Substitutions in a nanobody designed against a Clostridium DeoR-type protein

The target was an HTH DeoR-type domain-containing protein from Clostridium.

Target sequence: MLKERDRKVLSYIENYKSISLNQITNIFFNCSYETARRRMKQLEEMGLVKSIRNNLLNNKVYFIEKISTDHNLLITEFLSIIKSHGGKIEEFKIQPQYMNGKIRPDAKIIFSYNNLVYFNLLEVDLTHYTSNSKMQRYESLYKTGEVQSDNYGAVPRIVIARPTKGIRYNSKNFRVLYTDLYYNNFLDIIV

Starting nanobody, numbered sequentially rather than by an antibody scheme: QVQLVESGGGLVQAGGSLRLSCAASGRTFSIKLMAWFRRAPGKEREFVAAINWSDDRAYYTDSVKGRFTISRDHAKNTVSLQMNSLRPEDTAVYYCAASKWLYALPPEGVSWGQGTRVTVSA

A model of the two together, with the target as the first chain:
């Protein structure tokens, strides 16, 4: 018998293709790993999902028909980290489009944490770094006002998750934050 | 730190107009963003309009575009919401919010005013 939580998990997989067990635990099971593990095993036994080991996350990943890329799993990791620290996801959108598709961040994430609602656009630089030319497109986007209209007047921060440290872009118009692929510096940098 | 007082609410017939005002006091030099939100009975808070305090650029939720106008008076530290062509679904308590960050807003109840009631009768 499907519970409301099961429907939310299945809907996420339908929309975003795959999700790890640790991500399911944090996002949907209030960080209760054993409860999540048992329930996901039951859903797999019912034939509603399949699983495979993912080497990047070193964790079981659940899917229905297609497995998403490691890049998409790292986008979901930001939601997982927010939830694991007690944050609340207010809005989440994969690949929002701005300036008629000229700028397509990896995700838009609005979350609340410790009495603030934060506005963010996420770039996951798994195999390529975010270039200065892409940052100039974000400067153009800021000037149009389109991203502020999409974010209740706020100017979202650009969060860049990357495997190695490198050159940092500084803007006088918006904040640019750098983190590792697993958001280990969440408490120090992001909030 | 910043104290906000909303005013200008009341009862108005559909198609009518009201002008809300929000007066800010205290540490107003730190304000970067001012916003209006509203809460209808039995419903969650929703965003209405915001203004960037430095460049006066305004932003609106889709349902009020073309009908509502947000503006500010830096000399008096006030923001106003001119509401035209009012509809019964605009009935709500309207709240003003201020933030010292362009990338974040305080949650309801922190640096928000007490609210002003707007009732739009059919």
């Amino acid at each position: 018998m499907l519970k409301e939580r099961d429907r939310k998990v299945l809907s996420y997989i339908e929309n975003y293709k795959s999700i790890s067990l640790n991500q399911i635990t944090n996002i949907f099971f209030n960080c209760s790993y054993e409860t999540a593990r048992r329930r996901m095993k039951q859903l797999e036994e019912m034939g509603l999902v399949k699983s495979i080991r993912n080497n990047l996350l070193n964790n079981k990943v659940y899917f229905i028909e297609k497995i998403s890329t490691d890049h998409n799993l790292l986008i979901t990791e930001f939601l997982s980290i927010i939830k694991s620290h007690g944050g609340k996801i207010e809005e989440f959108k994969i690949q929002p489009q701005y300036m008629n598709g000229k700028i397509r961040p990896d995700a838009k994430i609005i979350f609340s944490y410790n009495n603030l609602v934060y506005f963010n656009l996420l770039e996951v630089d798994l195999t390529h770094y975010t270039s200065n030319s892409k940052m100039q497109r974000y400067e153009s986007l800021y000037k149009t006002g389109e991203v502020q209209s999409d974010n209740y007047g706020a100017v979202p921060r650009i969060v860049i998750a990357r495997p190695t440290k490198g050159i940092r872009y500084n803007s006088k118009n918006f904040r640019v934050l750098y983190t590792d692929l697993y958001y280990n510096n969440f408490l120090d940098i992001i909030v | 730190q910043v104290q906000l007082v909303e005013s200008g609410g009341g009862l108005v017939q559909a198609g009518g107009s009201l002008r809300l005002s929000c007066a800010a006091s205290g540490r107003t030099f730190s304000i970067k963003l001012m916003a209006w939100f509203r809460r209808a009975p039995g419903k969650e808070r929703e965003f209405v309009a915001a203004i960037n305090w430095s460049d006066d650029r305004a932003y609106y939720t889709d349902s009020v575009k073309g009908r509502f106008t947000i503006s500010r008076d830096h000399a008096k530290n006030t923001v106003s919401l001119q509401m035209n062509s009012l509809r019964p679904e605009d009935t709500a308590v309207y709240y003003c919010a201020a933030s010292k960050w362009l990338y974040a807003l305080p949650p309801e109840g922190v640096s928000w005013g007490q609210g002003t009631r707007v009732t739009v009768s059919a």

Every structure and every effect on binding described here came from a computer model's assessment of the interface, and none was measured.

The first variant changed the binder's Tyr59 to Gly in CDR2 and Tyr103 to Phe in CDR3. Tyr59 had rested on target Gly145, Gln148, Ser149 and Gly153. Tyr103 had touched target Tyr118, Arg157 and Arg175, hydrogen bonding to Arg175 and pairing backbones with Phe119. Predicted binding was far weaker than for the starting design. The model could not place the binder reliably, and the loss of either the ring at 59 or the hydroxyl at 103 may have been responsible.

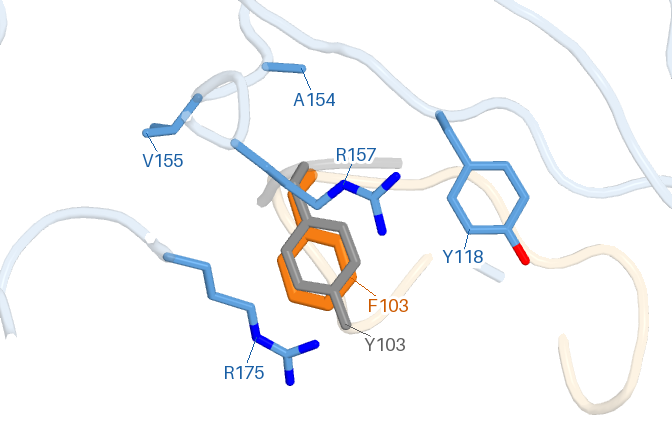
Tyr103 to Phe near target Tyr118, Arg157 and Arg175, with the old side chain gray, the new one orange and target residues blue. Dashes in these pictures mark polar contacts in a single prediction; the description keeps to bonds found in a majority of the models.

Again from the starting design, the second variant changed Pro107 to Leu and Glu108 to Ser in CDR3. Pro107 had lain against target Asn115 and Leu116, while Glu108 had no lasting contact. The pair was predicted to be highly beneficial, and this variant became the current lead. Leu107 touched target Asn115 and Val117 and formed a backbone hydrogen bond with Asn115, while Ser108 stayed free. Proline lacks an amide hydrogen and restricts the chain, so replacing it plausibly allowed the new bond.

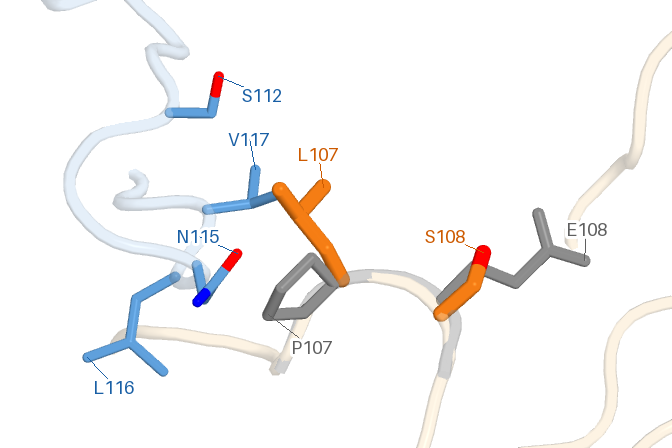
Pro107 to Leu and Glu108 to Ser beside target Asn115, Leu116 and Val117.

Next came Leu33 to Val in CDR1 and Leu102 to Ile in CDR3. Leu33 had covered target Gly153 and Ala154, and Leu102 had held target Val155 through both side chain and backbone. The variant came out far behind the current lead in the prediction. Ile102 kept the Val155 contacts, but Val33 lost touch with the target. Valine was probably too short, although isoleucine's branching near the backbone could also have cost something.

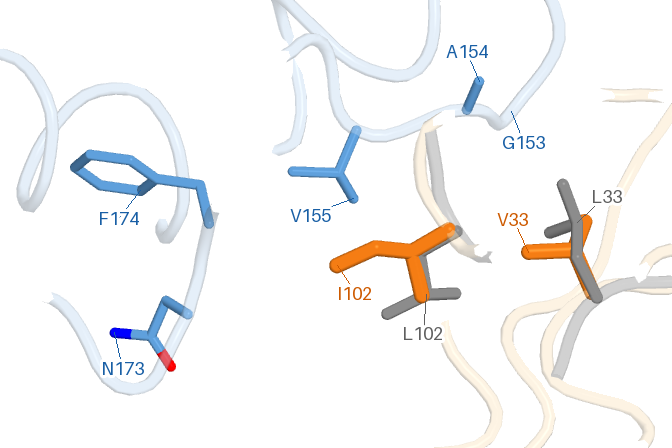
Leu33 to Val and Leu102 to Ile with target Gly153, Ala154 and Val155.

In CDR2, Ala50 to Val was paired with Asn52 to Asp. Ala50 had only grazed target Tyr152 and Gly153, and Asn52 had no regular partner. The substitutions were predicted to destabilize the complex severely. Val50 pressed on target Gly153, but binder Leu33 lost Gly153 and Ala154, and binder Arg57 lost its hydrogen bond to the backbone of target Lys143. The extra bulk may have nudged the target loop away, though the new charge might have contributed.

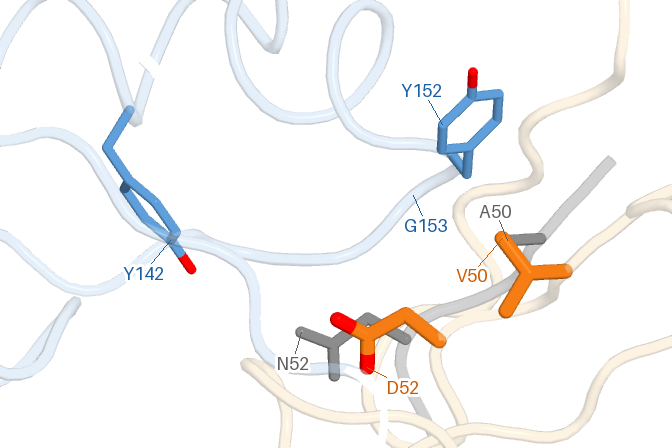
Ala50 to Val and Asn52 to Asp near target Tyr142, Tyr152 and Gly153.

The fifth variant combined Tyr59 to Glu with Pro106 to Gln in CDR3. In the current lead, Tyr59 lay over target Gly145, Gln148 and Gly153, and Pro106 brushed target Asn115 and Leu116. This combination was predicted to be very harmful. No dependable binding arrangement emerged, so contacts could not show whether losing the aromatic ring or loosening CDR3 mattered more.

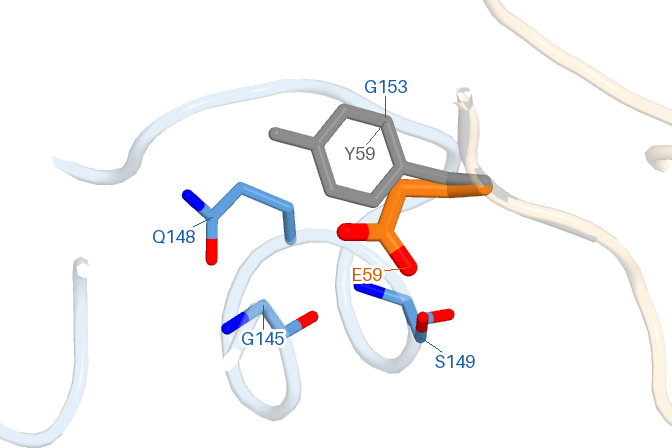
Tyr59 to Glu, overlaid on the earlier design's pose, with target Gly145, Gln148, Ser149 and Gly153.

Another variant changed Leu33 to Arg and, in CDR3, Leu105 to Phe. Leu33 had sat on target Gly153 and Ala154, while Leu105 had touched target Phe119 and paired backbones with Val117. Predicted binding was much weaker, and the binder's position became uncertain. A long, charged arginine seemed a poor match for a small nonpolar patch, but this variant alone could not separate the two substitutions.

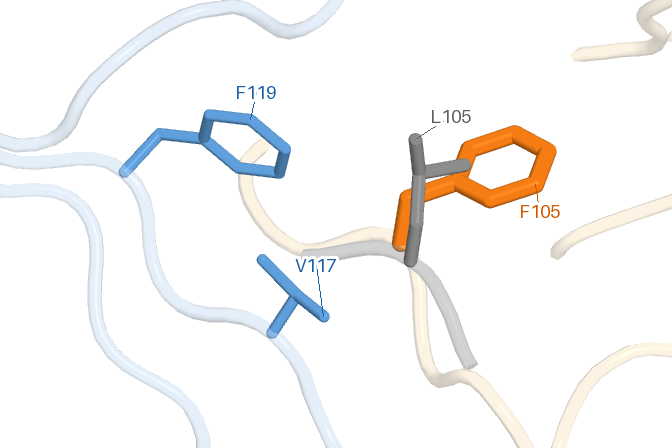
Leu105 to Phe beside target Val117 and Phe119.

Asp55 to Pro and Tyr59 to Trp followed, both in CDR2. Asp55 had made only glancing contact with target Tyr142, whereas Tyr59 had covered the patch around target Gln148. In the prediction this variant fell far behind. Yet Trp59 kept the tyrosine's partners, added target Ser149 and hydrogen bonded to the Gly145 backbone, and Pro55 still skimmed Tyr142. The contacts did not explain the result; proline may have strained the loop, or tryptophan may have fitted awkwardly.

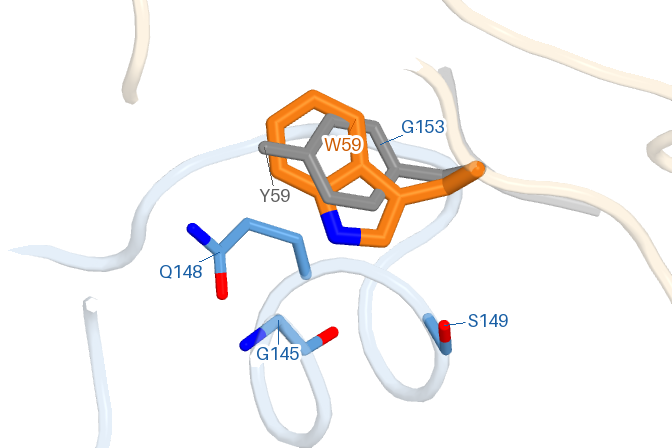
Tyr59 to Trp with target Gly145, Gln148, Ser149 and Gly153.

The eighth variant changed Leu102 to Gln and Tyr103 to Arg. The leucine had gripped target Val155, and the tyrosine had lain against target Tyr118, Arg157 and Arg175. The pair was predicted to be strongly deleterious, and the model settled on no trustworthy complex. Arg103 would likely be repelled by the target arginines, and polar Gln102 would be a poorer partner for valine.

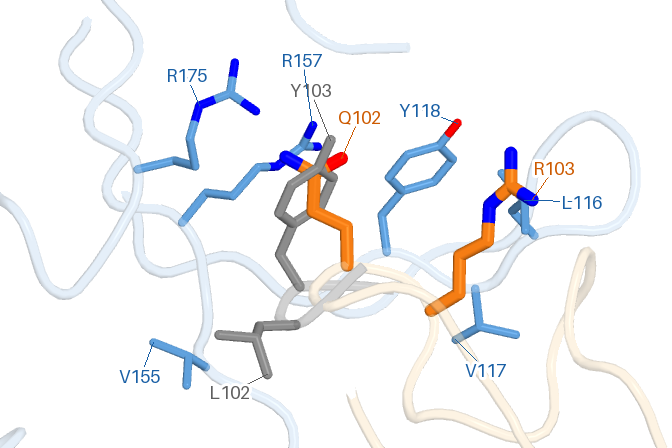
Leu102 to Gln and Tyr103 to Arg, overlaid on the earlier design's pose, near target Val155, Arg157 and Arg175.

Tyr59 to Glu then returned alongside Leu102 to Phe, replacing the residues that met target Gln148 and Val155, respectively. Predicted binding was weaker than for the current lead. Glu59 touched target Gln148, Ser149 and Gly153 and hydrogen bonded to Ser149, but lost Gly145, while Phe102 preserved the Val155 contacts. A new polar bond perhaps could not replace a broad ring. The penalty was milder than in the fifth variant, suggesting that Gln106 had added harm there or that Phe102 compensated here.

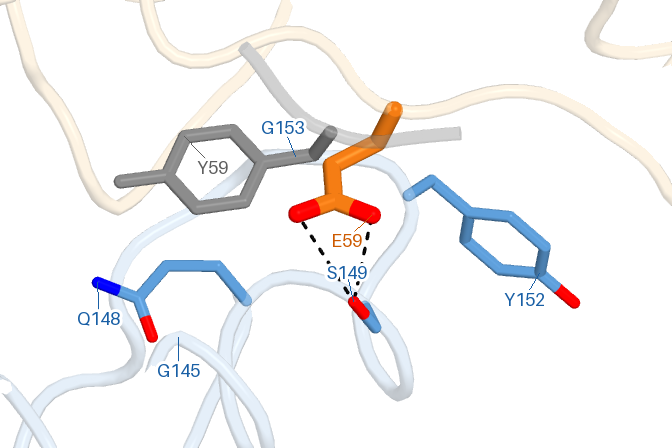
Tyr59 to Glu among target Gly145, Gln148, Ser149 and Gly153.

The tenth variant carried Asp56 to Gly in CDR2 and Leu105 to Tyr. Asp56 had not engaged the target, and Leu105 had leaned on target Phe119. These substitutions were predicted to stabilize the complex, and both entered the current lead. Tyr105 kept the Phe119 contact and the backbone bond to target Val117, and also reached target Tyr152, touching it and hydrogen bonding to its backbone. That reach offered a likely explanation, although Gly56, itself without contacts, could have helped indirectly.

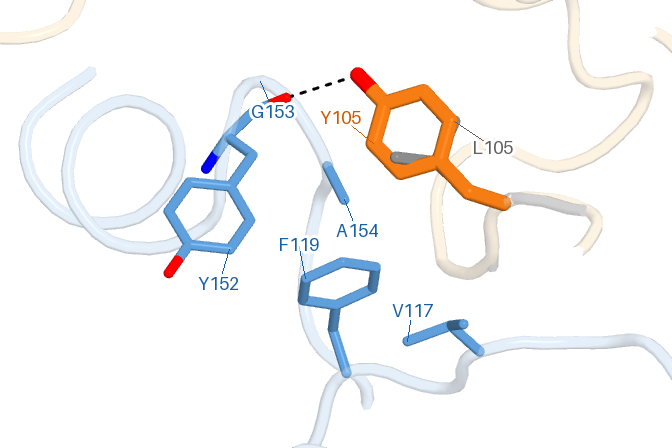
Leu105 to Tyr with target Val117, Phe119 and Tyr152.

On that background came Tyr105 to Phe and Leu107 to Gln. Tyr105 had bridged target Phe119 and Tyr152, and Leu107 had lain along target Asn115 and Val117. The variant came out ahead in the prediction and became the current lead. Phe105 retained only its backbone bond to Val117, Gln107 kept the leucine's contacts, and binder Pro106 now rested on target Leu116. CDR3 may have seated better overall, but the contacts explained the gain only partly. The hydroxyl at 105 appeared dispensable, and Arg33 became the likelier culprit in the sixth variant.

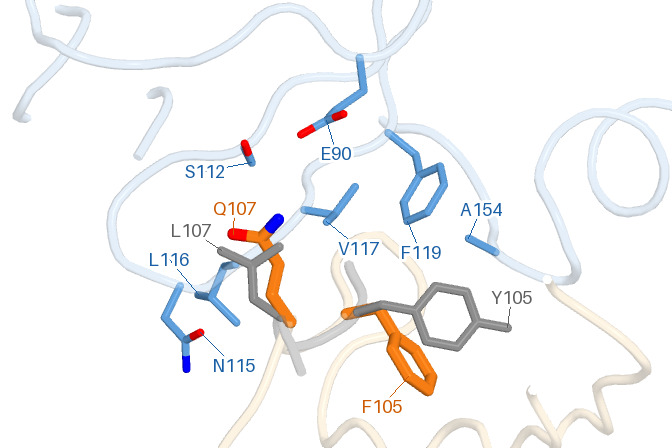
Tyr105 to Phe and Leu107 to Gln near target Asn115, Leu116, Val117 and Phe119.

The twelfth variant paired Tyr103 to Gln with Gln107 to Leu. Tyr103 had engaged target Arg157 and Arg175, and Gln107 had met target Asn115 and Val117. The pair was predicted to be harmful. Gln103 kept Arg157 and the backbone bond to target Phe119 but lost all contact with Arg175, while Leu107 matched the contacts of Gln107. Losing Arg175 was the most visible candidate cause, though a cost from leucine remained possible.

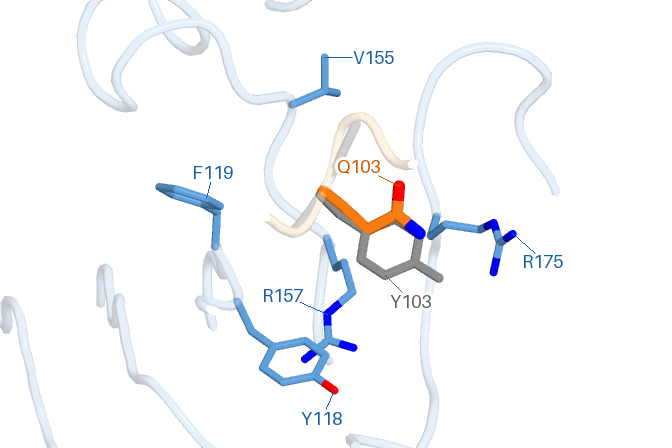
Tyr103 to Gln beside target Phe119, Arg157 and Arg175.

Ala50 to Trp was then tried with Ala104 to Val in CDR3. Ala50 had sat just within reach of target Tyr152 and Gly153, and Ala104 had tucked against target Tyr118. Predicted binding was far weaker, with no reliable placement of the binder. Both substitutions added bulk where space was probably scarce, in keeping with the earlier Val50 variant, though neither was tested alone.

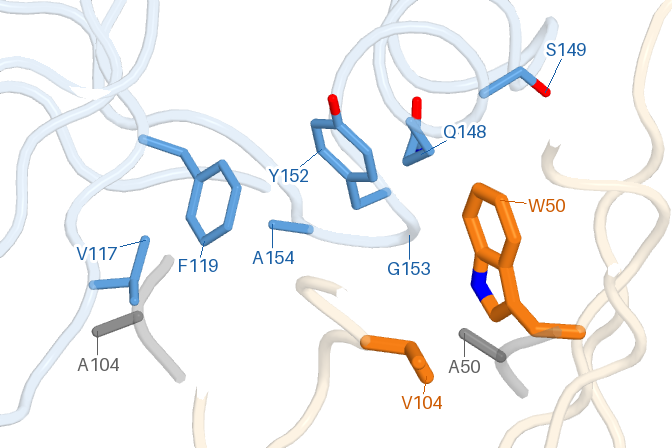
Ala50 to Trp and Ala104 to Val near target Val117, Phe119, Tyr152 and Gly153.

The fourteenth variant changed Trp101 to Asn and Gln107 to Leu, both in CDR3. Trp101 had covered target Leu116, and Gln107 had touched the flanking Asn115 and Val117. It came out behind in the prediction. Asn101 made no lasting contact, and binder Pro106 also lost Leu116, although Leu107 kept its position's partners and added target Ser112. Uncovering the hydrophobic Leu116 probably hurt, but a share for Leu107 again could not be excluded.

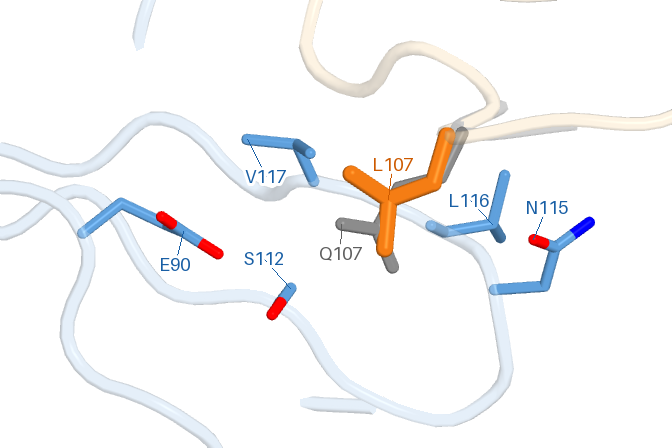
Gln107 to Leu with target Ser112, Asn115, Leu116 and Val117.

Next, Arg57 to Thr in CDR2 accompanied Phe105 to Leu. Arg57 had hydrogen bonded to the backbones of target Tyr142, Lys143 and Thr144, and Phe105 had paired backbones with target Val117. The prediction was a large destabilization of the complex. Thr57 no longer engaged the target, and binder Ser108 lost a backbone hydrogen bond that it made to target Asn115 in the current lead. Leu105 kept its backbone bond and touched target Phe119. Arginine's length and charge suit the exposed carbonyls at a helix end, which threonine presumably could not reach, though Leu105 may have added to the loss.

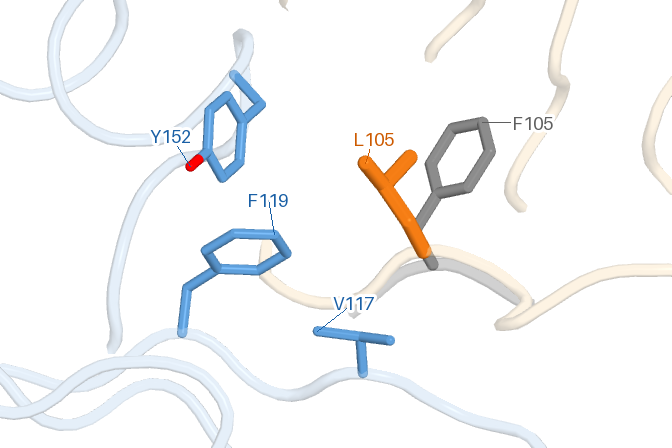
Phe105 to Leu near target Val117, Phe119 and Tyr152.

Phe105 to Leu was also combined with Gln107 to Pro, restoring the starting residues at positions that paired backbones with target Val117 and Asn115. This was predicted to be highly deleterious. Leu105 held its bond and touched target Phe119, but Pro107 lay against target Asn115 and Leu116 without the backbone bond. Binder Pro106 lost Leu116, and binder Ser108 lost its hydrogen bonds to Asn115. Together with the second variant, this suggested that proline at 107 kept CDR3 from lining up along the target.

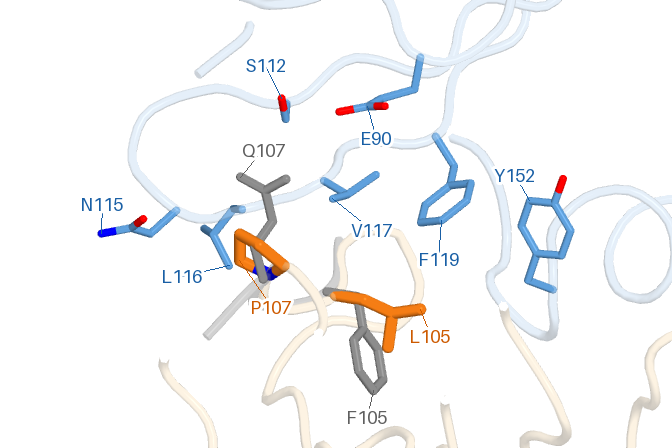
Phe105 to Leu and Gln107 to Pro with target Asn115, Leu116, Val117 and Phe119.

The best design overall was the eleventh variant, which differed from the start by Asp56 to Gly, Leu105 to Phe, Pro107 to Gln and Glu108 to Ser. Its predicted binding was far stronger than that of the starting design, and its interface was modelled with confidence.

Final sequence: QVQLVESGGGLVQAGGSLRLSCAASGRTFSIKLMAWFRRAPGKEREFVAAINWSDGRAYYTDSVKGRFTISRDHAKNTVSLQMNSLRPEDTAVYYCAASKWLYAFPQSGVSWGQGTRVTVSA

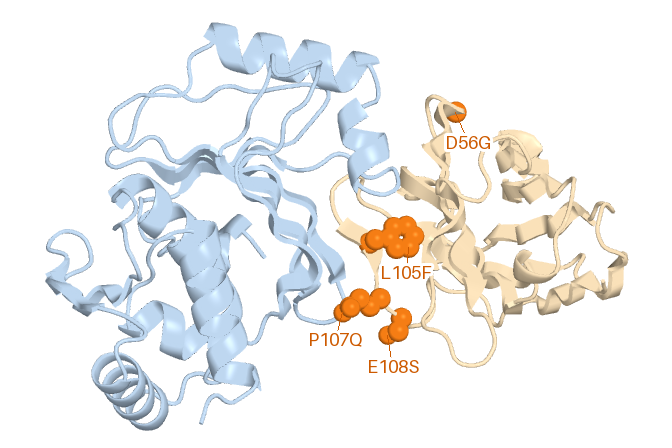
The whole final complex, with the target pale blue, the binder pale orange and side chains that differ from the start as orange spheres.

The predictions favored a binder whose CDR3 paired its backbone with the target's, joining binder positions 102, 103, 105 and 107 to target Val155, Phe119, Val117 and Asn115, respectively. Because substitutions came in pairs, individual side-chain preferences remained inferences. In CDR3 they pointed to Trp101 and Pro106 over target Leu116, leucine at 102 against target Val155, Tyr103 against target Arg157 and Arg175, a small residue at 104 and an aromatic one at 105. Glutamine at 107, with leucine a workable alternative, and serine at 108 suited the region around target Asn115.

Elsewhere the predictions favored Leu33 on target Gly153 and Ala154, Arg57 at the end of the target helix containing Tyr142, and Tyr59 across target Gln148, Ser149 and Gly153. The binder's framework Phe47 touched target Tyr152 but was never varied. On the binder, the predictions argued against proline at 107, added bulk at 50 or 104, arginine at 33 or 103, shorter side chains at 33, 57 or 101, and replacing the tyrosine at 59 or 103.